User: The target is the bacterial ATP-dependent Clp protease adapter protein ClpS.

Target sequence: MGKNSTGSQSENLTVDQHKEKLQPPSMYKVLLNNDDYTPMEFVIDVLQKFFSYDIERATQLMLTVHYQGKAICGVFSAEVAETKVVQVNRYARENEHPLLCTLEKA

Starting nanobody, with residues numbered sequentially along each chain: EVQLVESGGGVVQPGGSLRLSCAASGFTSDDYLMAWYRQAAGIERELIASISRKGTPYYVDSVKGRFTISRDNSENTMYLQMNSLRAEDTGLYYCARLRLGRRLFYYWGQGTLVTVSS

Computed backbone of the complex, before any changes:
């Protein structure tokens, strides 16, 4: 016995069924930028706290920031990337460090 | 006490290869990274590659694709395979061990000289 299809009714309206993804959303790189004053240990703390890196990987990325001038900490949707940037910069200023987190389109 | 001894440096022509070794003794069970640094004349030591205990490598852009860092846990030895060497690769190469945790602490080897010249 085949399924009786009552779903052929076309008059149902739900906000949840709206087609919203006709192309992939833009993604953004979140970066940390080197400066001469932010301690290495603080950069590691930021990487663990806001990007969920373990200590080994956070240390590798911190060294990249220090020796290469900047490092990509992750790639996120625009909304998430903006939130990460605001959170990190606020945290740095609360701890009296000039560390600068920025974003750029991936 | 942690001791690091580098070997494998020498004189090589541009385009040549060398393999550096770093023999480590006195290891603890602390979290750590191993790394290679390079110091050219008149310049501060600069990181060139690192490797985690799990073997995850990192390279600075200037050596990507030419250098390979690796480790052999059974011999407590880290390696740097350097290919396609260039004159700007000349310098004193240091092995480092970074003890991780609340404060970073570096243990350094004495260095091994690499000279890339025609």
């Amino acid at each position: 016995m085949g399924k009786n299809s009552t779903g052929s009714q076309s008059e149902n309206l739900t906000v949840d069924q709206h087609k919203e993804k006709l192309q992939p959303p833009s993604m953004y790189k979140v970066l940390l930028n080197n400066d001469d004053y932010t301690p290495m240990e603080f950069v590691i703390d930021v990487l663990q706290k806001f990007f969920s890196y373990d200590i080994e990987r956070a240390t590798q990325l911190m060294l990249t920031v220090h020796y290469q001038g900047k490092a990509i900490c992750g790639v996120f949707s625009a909304e998430v990337a903006e939130t990460k940037v605001v959170q990190v910069n606020r945290y740095a200023r609360e701890n009296e460090h000039p560390l600068l987190c920025t974003l750029e389109k991936a | 006490e942690v001791q690091l001894v580098e070997s494998g440096g020498g004189v090589v022509q541009p385009g040549g290869s060398l393999r550096l070794s770093c023999a480590a003794s006195g290891f603890t069970s602390d979290d750590y990274l191993m790394a290679w640094y390079r110091q050219a004349a008149g310049i501060e030591r600069e990181l060139i590659a690192s490797i985690s205990r799990k073997g995850t490598p990192y390279y600075v852009d200037s050596v990507k694709g030419r250098f390979t860092i690796s480790r052999d846990n059974s011999e407590n030895t880290m390696y740097l395979q350097m290919n396609s060497l260039r004159a700007e690769d000349t310098g004193l190469y240091y092995c480092a061990r970074l003890r991780l945790g609340r404060r970073l602490f570096y243990y350094w080897g004495q260095g091994t000289l690499v000279t890339v010249s025609s």

Advisor: All structures and binding outcomes here are computed predictions, not measurements.

User: Is phenylalanine in place of the binder's Arg103 beneficial, detrimental, or neutral?

Advisor: Strongly detrimental, by prediction. Arg103, in CDR3, only grazes target Glu41, yet the variant has no reliable bound model. Losing a positive charge near that acid may matter, though so slight a contact does not explain so large a drop. The starting design remains the incumbent, the best so far.

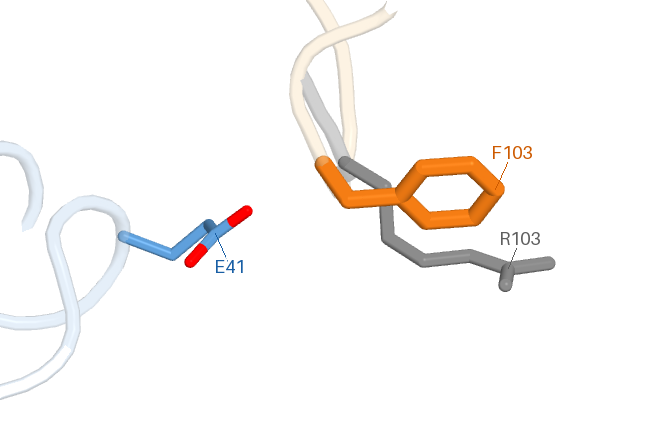
Phenylalanine in place of binder Arg103 near target Glu41, with the old side chain gray, the new one orange and the target blue. The close-ups each come from a single predicted structure, whose polar contacts are dashed; the text goes by what most predictions agree on, which may be fewer bonds.

User: Do tyrosine in place of Thr56, methionine in place of Pro57 and isoleucine in place of Leu98 together improve the binder?

Advisor: Yes, a predicted improvement, and all three carry forward. In CDR2, Tyr56 keeps threonine's backbone hydrogen bond to target Gln60 and adds packing against target Arg57. Met57, like the proline, only brushes Gln60, while Ile98 in CDR3 largely withdraws from target Leu63. Binder Ser52 and Lys54 gain hydrogen bonds to target Glu56, although binder Leu47 and Leu104 lose some contacts. No single edit can take the credit.

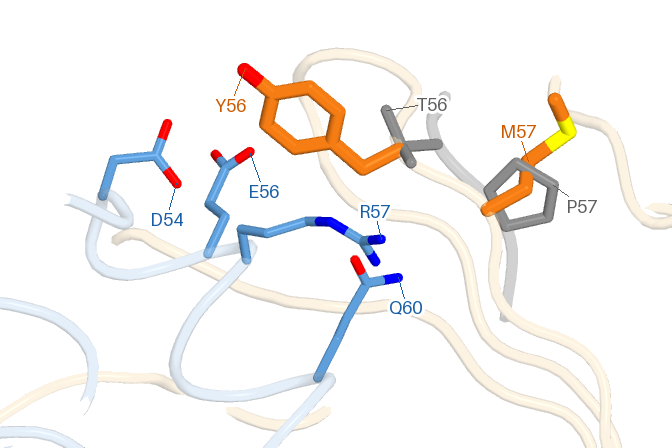
Tyrosine and methionine in place of binder Thr56 and Pro57, with target Asp54, Glu56, Arg57 and Gln60.

User: Would you expect tyrosine in place of Leu100 to loosen the binder's hold?

Advisor: Yes, the modelled hold loosens. Either side chain at this CDR3 position rests against target Ile55, Glu56 and Thr59. With tyrosine, binder Leu33 and Leu104 lose their packing on Thr59, while contacts appear at target Gln60 and Leu63. The ring may shift how its neighbours sit. Leu100 stays.

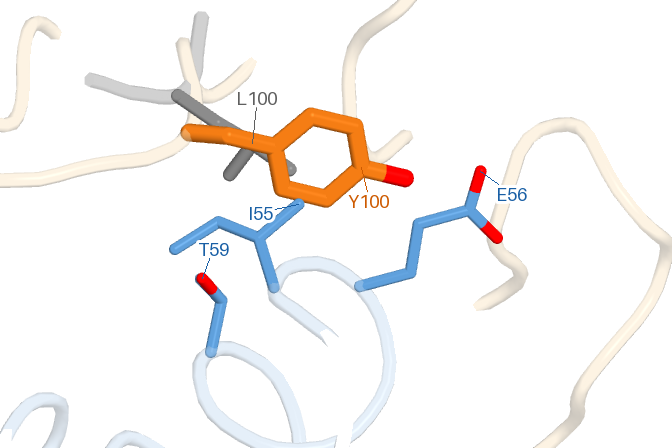
Tyrosine in place of binder Leu100, with target Ile55, Glu56 and Thr59.

User: Good or bad for the binder: serine in place of Leu33, lysine in place of Arg53 and asparagine in place of Tyr56?

Advisor: Very bad for predicted binding, so the incumbent stands. In it, Leu33 of CDR1 lies against target Thr59 and Gln60, Tyr56 engages target Arg57 and Gln60, and Arg53 skims target Glu56. The variant cannot be placed with confidence. Shrinking two packing side chains is a plausible cause, but this trial does not separate the edits.

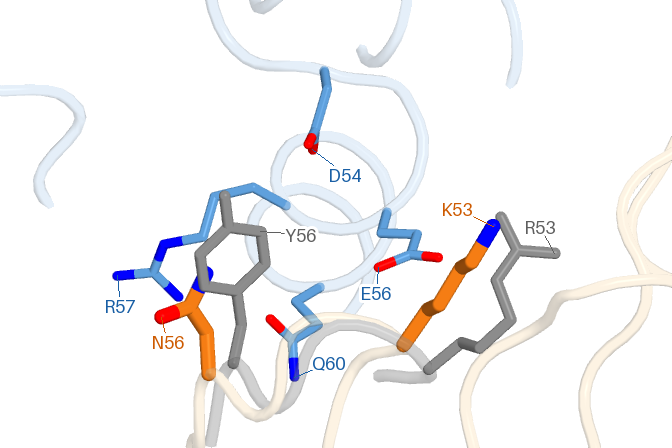
Asparagine and lysine in place of binder Tyr56 and Arg53, overlaid on the incumbent's pose, with target Asp54, Glu56, Arg57 and Gln60.

User: Hypothetically, would asparagine in place of Arg53 make the binder worse or better?

Advisor: Neither: predicted binding is about the same. This CDR2 position trades a glancing contact with target Glu56 for a backbone hydrogen bond to it, with no clear benefit. The incumbent keeps Arg53.

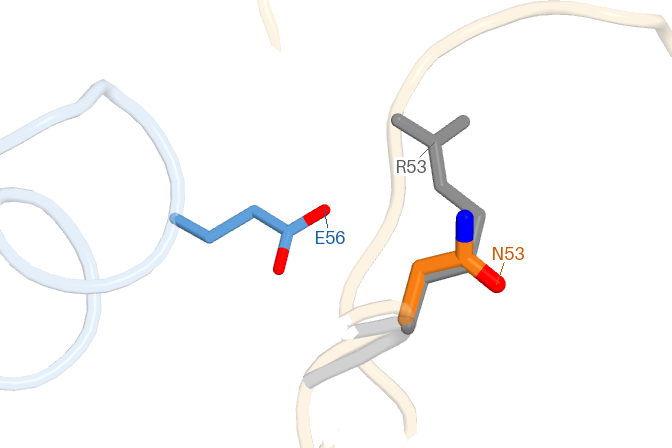
Asparagine in place of binder Arg53, with target Glu56.

User: Choose one label for phenylalanine in place of the binder's Tyr106: beneficial, detrimental, or neutral.

Advisor: Beneficial in the model, and the edit joins the incumbent. Tyr106, in CDR3, hardly reaches target Leu63 and Tyr67, whereas Phe106 settles against target Met40 and Leu63. Without a polar hydroxyl, the ring probably suits these hydrophobic side chains better. Binder Leu47 also gains contacts with target Leu63 and Gln68, and binder Leu104 moves its packing from target Thr59 to Met40.

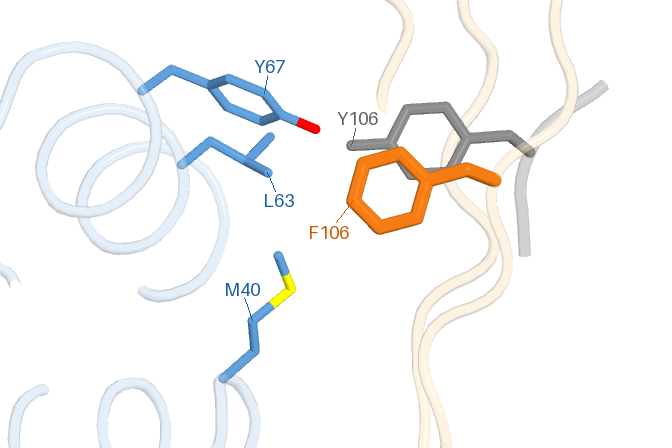
Phenylalanine in place of binder Tyr106, with target Met40, Leu63 and Tyr67.

User: Does isoleucine in place of the binder's Tyr56 represent an improvement?

Advisor: No, a predicted regression, so Tyr56 stays. Isoleucine preserves the backbone hydrogen bond to target Gln60 but gives up the packing on target Arg57. Binder Ser52 and Lys54 also lose their hydrogen bonds to target Glu56. This suggests that the broad ring both offers a surface to the arginine and helps seat CDR2.

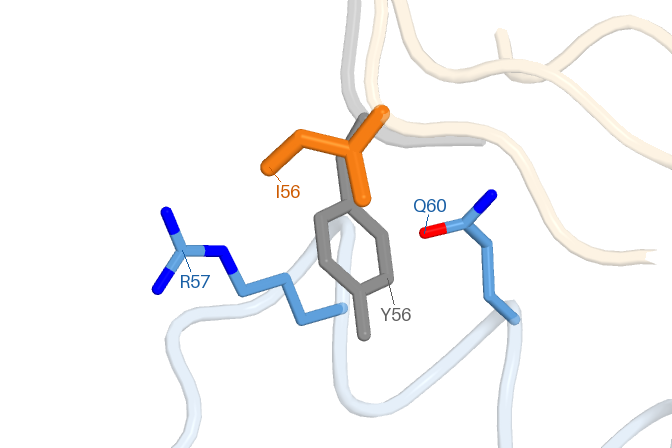
Isoleucine in place of binder Tyr56, with target Arg57 and Gln60.

User: Would leucine in place of Arg53, tryptophan in place of Tyr56 and glutamine in place of Leu100 loosen the binder's hold?

Advisor: Yes, it is expected to loosen, and none is kept. Leu53 makes a backbone hydrogen bond to target Glu56, which arginine only grazes. Trp56 retains the contacts with target Arg57 and Gln60, and Gln100 those with target Ile55, Glu56 and Thr59. The contacts do not explain the decline.

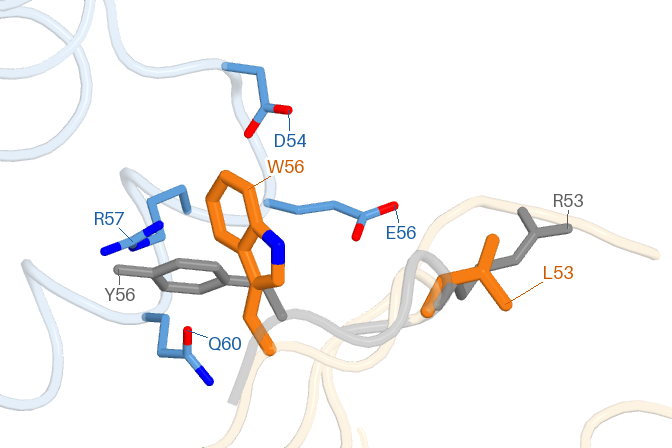
Tryptophan and leucine in place of binder Tyr56 and Arg53, with target Asp54, Glu56, Arg57 and Gln60.

User: Good or bad for binding: tyrosine in place of the binder's Lys54?

Advisor: Bad, by a wide predicted margin. Lys54, in CDR2, forms a salt bridge with target Asp54, and both packs against target Glu56 and makes a backbone hydrogen bond to it. Tyrosine keeps only the packing. Binder Arg53 gains a salt bridge to Glu56, while binder Leu104 loses its backbone hydrogen bond to target Glu41. The acidic patch seems to favor a positive charge at this particular position, and Lys54 stays.

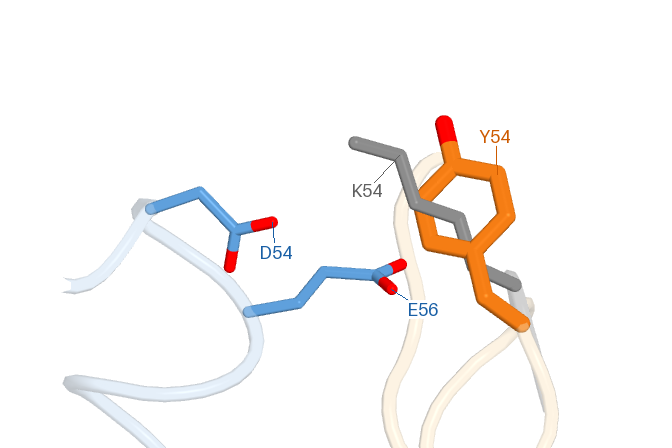
Tyrosine in place of binder Lys54, with target Asp54 and Glu56.

User: With Phe106 now in the binder, would asparagine in place of Arg53 make it worse or better?

Advisor: Again neither, as computed. A backbone hydrogen bond replaces the light touch on target Glu56, as before. Arginine appears dispensable here, although the incumbent retains it.

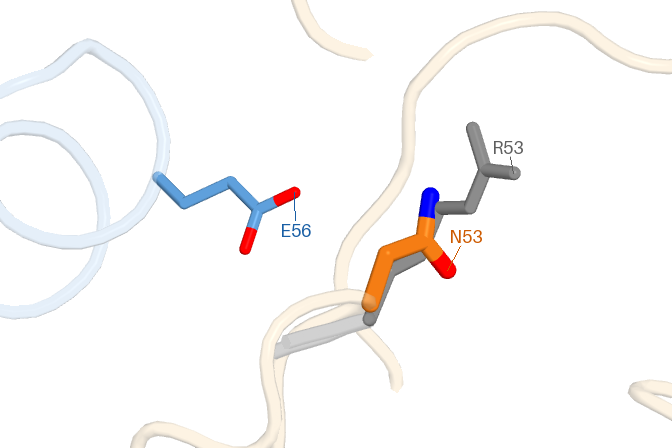
Asparagine in place of binder Arg53, shown beside target Glu56.

User: Which label fits lysine in place of the binder's Leu33: beneficial, detrimental, or neutral?

Advisor: Detrimental, with a large predicted loss. Leucine sits against the target helix at Thr59 and Gln60, while the lysine variant yields no trustworthy complex. Putting a long, charged chain into a close-packed spot is probably costly. Leu33 stays.

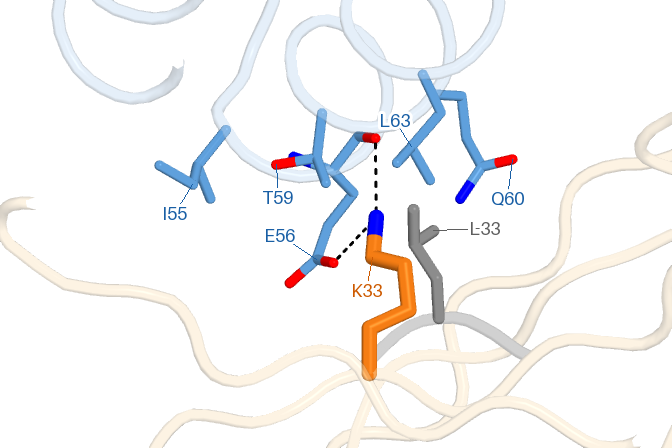
Lysine in place of binder Leu33, with target Ile55, Glu56, Thr59, Gln60 and Leu63.

User: Is arginine in place of the binder's Leu104 an improvement?

Advisor: No, a large predicted regression, leaving the incumbent unchanged. Leu104, in CDR3, nestles against target Met40 and Ile44 and makes a backbone hydrogen bond to target Glu41. With arginine, the binder's placement is uncertain. Despite the nearby acid, this site appears to call for a hydrophobic side chain.

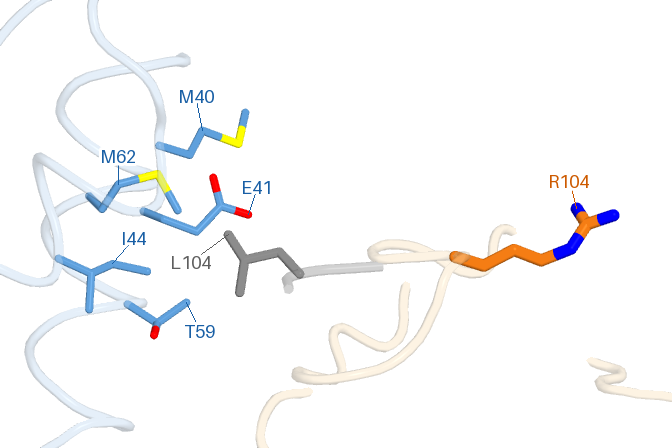
Arginine in place of binder Leu104, overlaid on the incumbent's pose, with target Met40, Glu41, Ile44, Thr59 and Met62.

User: Would you expect tyrosine in place of Ser50, leucine in place of Arg53 and glutamate in place of Arg103 to loosen the binder's hold?

Advisor: Yes, the predicted hold loosens greatly, and none carries forward. Ser50, in CDR2, hydrogen-bonds to target Gln60, while Arg53 and Arg103 merely skim target Glu56 and Glu41, respectively. No dependable arrangement emerges for the variant. Tyrosine might crowd the helix, and glutamate might repel Glu41, but neither edit is tested alone.

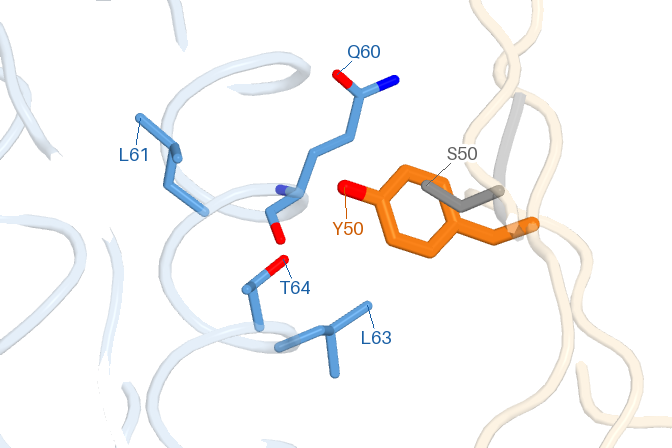
Tyrosine in place of binder Ser50, with target Gln60, Leu61, Leu63 and Thr64.

User: Good or bad for binding: phenylalanine in place of the binder's Leu33?

Advisor: Very bad, by prediction, so Leu33 remains. Its packing on target Thr59 and Gln60 gives way to a complex too uncertain to interpret. Since phenylalanine is also nonpolar, the site probably depends on leucine's size and shape as well as its lack of charge.

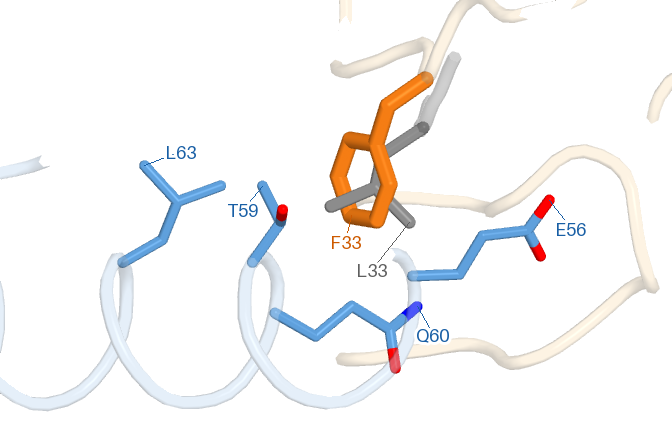
Phenylalanine in place of binder Leu33, with target Glu56, Thr59, Gln60 and Leu63.

User: Hypothetically, would isoleucine in place of Tyr32 make the binder worse or better?

Advisor: Better in predicted binding, making this the new incumbent. Tyr32, in CDR1, has no consistent contact with the target, whereas Ile32 fits against target Glu56 and Thr59. Binder Leu100 lets go of those same residues, and binder Tyr58 gains packing on target Gln60. Binder Asp31 also no longer lies close to Glu56, so the gain may reflect both a compact side chain's fit and less repulsion between acids.

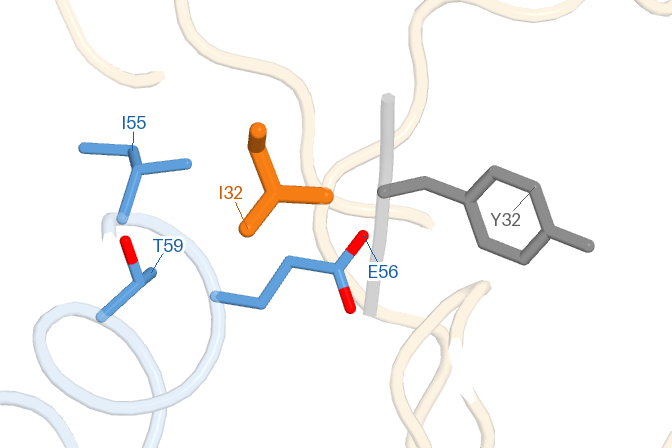
Isoleucine in place of binder Tyr32, with target Ile55, Glu56 and Thr59.

User: Choose one label for the binder with tyrosine in place of Ile32, threonine in place of Ser52 and isoleucine in place of Tyr56: beneficial, detrimental, or neutral.

Advisor: Detrimental as modelled, so the incumbent holds. Tyr32 gives up isoleucine's packing and scarcely meets target Glu56. Thr52 rests against Glu56 without serine's hydrogen bond. Ile56 still contacts target Arg57 and Gln60, but lacks the hydrogen bond to target Asp54 and the packing on Asp54 and Glu56 that Tyr56 now makes. Binder Lys54 also loses both acids. Contacts gained by binder Arg53, Ile98 and Leu100 apparently do not compensate, though each edit's share is unknown.

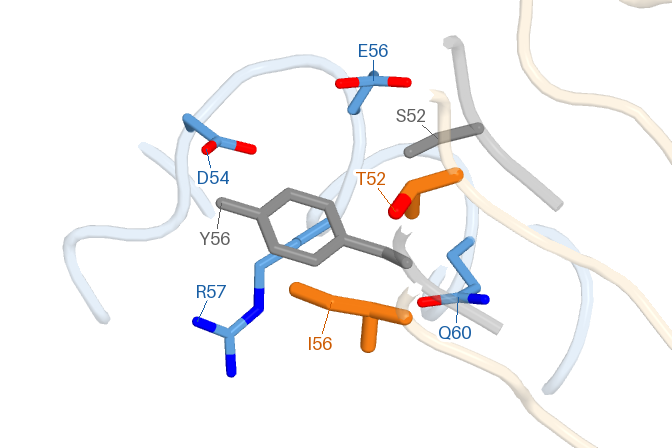
Isoleucine and threonine in place of binder Tyr56 and Ser52, with target Asp54, Glu56, Arg57 and Gln60.

User: Which design is best overall?

Advisor: The incumbent, carrying Ile32, Tyr56, Met57, Ile98 and Phe106. It is predicted to bind far better than the start, and its interface is modelled with confidence.

Final sequence: EVQLVESGGGVVQPGGSLRLSCAASGFTSDDILMAWYRQAAGIERELIASISRKGYMYYVDSVKGRFTISRDNSENTMYLQMNSLRAEDTGLYYCARIRLGRRLFFYWGQGTLVTVSS

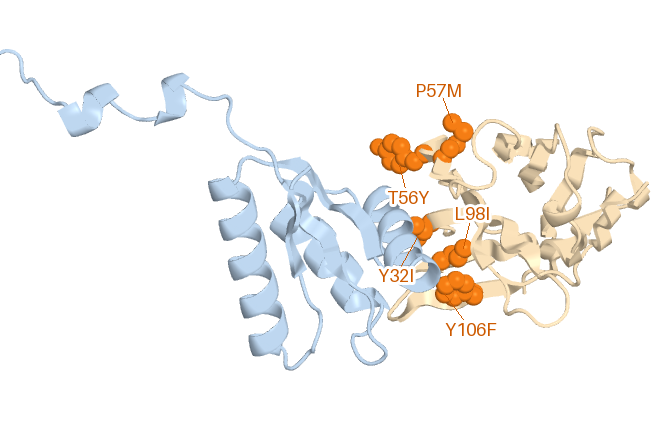
The whole final complex, with the target pale blue, the binder pale orange and the side chains that differ from the start as orange spheres.

User: What does ClpS want from a binder?

Advisor: Around target Asp54, Glu56 and Arg57, the predictions favor a positive lysine at binder position 54 and an aromatic tyrosine at 56. Small serines at binder positions 50 and 52 supply hydrogen bonds to target Gln60 and Glu56, though neither is edited alone.

Along the target helix through Thr59, Gln60 and Leu63, they favor branched aliphatic side chains at binder positions 32 and 33, with Leu100 against target Ile55. Binder Tyr58, Leu47 and Tyr37 extend the packing toward target Tyr67 but are untested. At target Met40, Ile44 and Leu63, the preference is for nonpolar partners, binder Leu104 and Phe106.

In the binder, the predictions argue against lysine or a bulky ring at 33, tyrosine at 54 or 100, isoleucine at 56, and arginine at 104. They also favor keeping Arg103 despite its faint contact, whereas the similarly peripheral Arg53 can become asparagine with little change.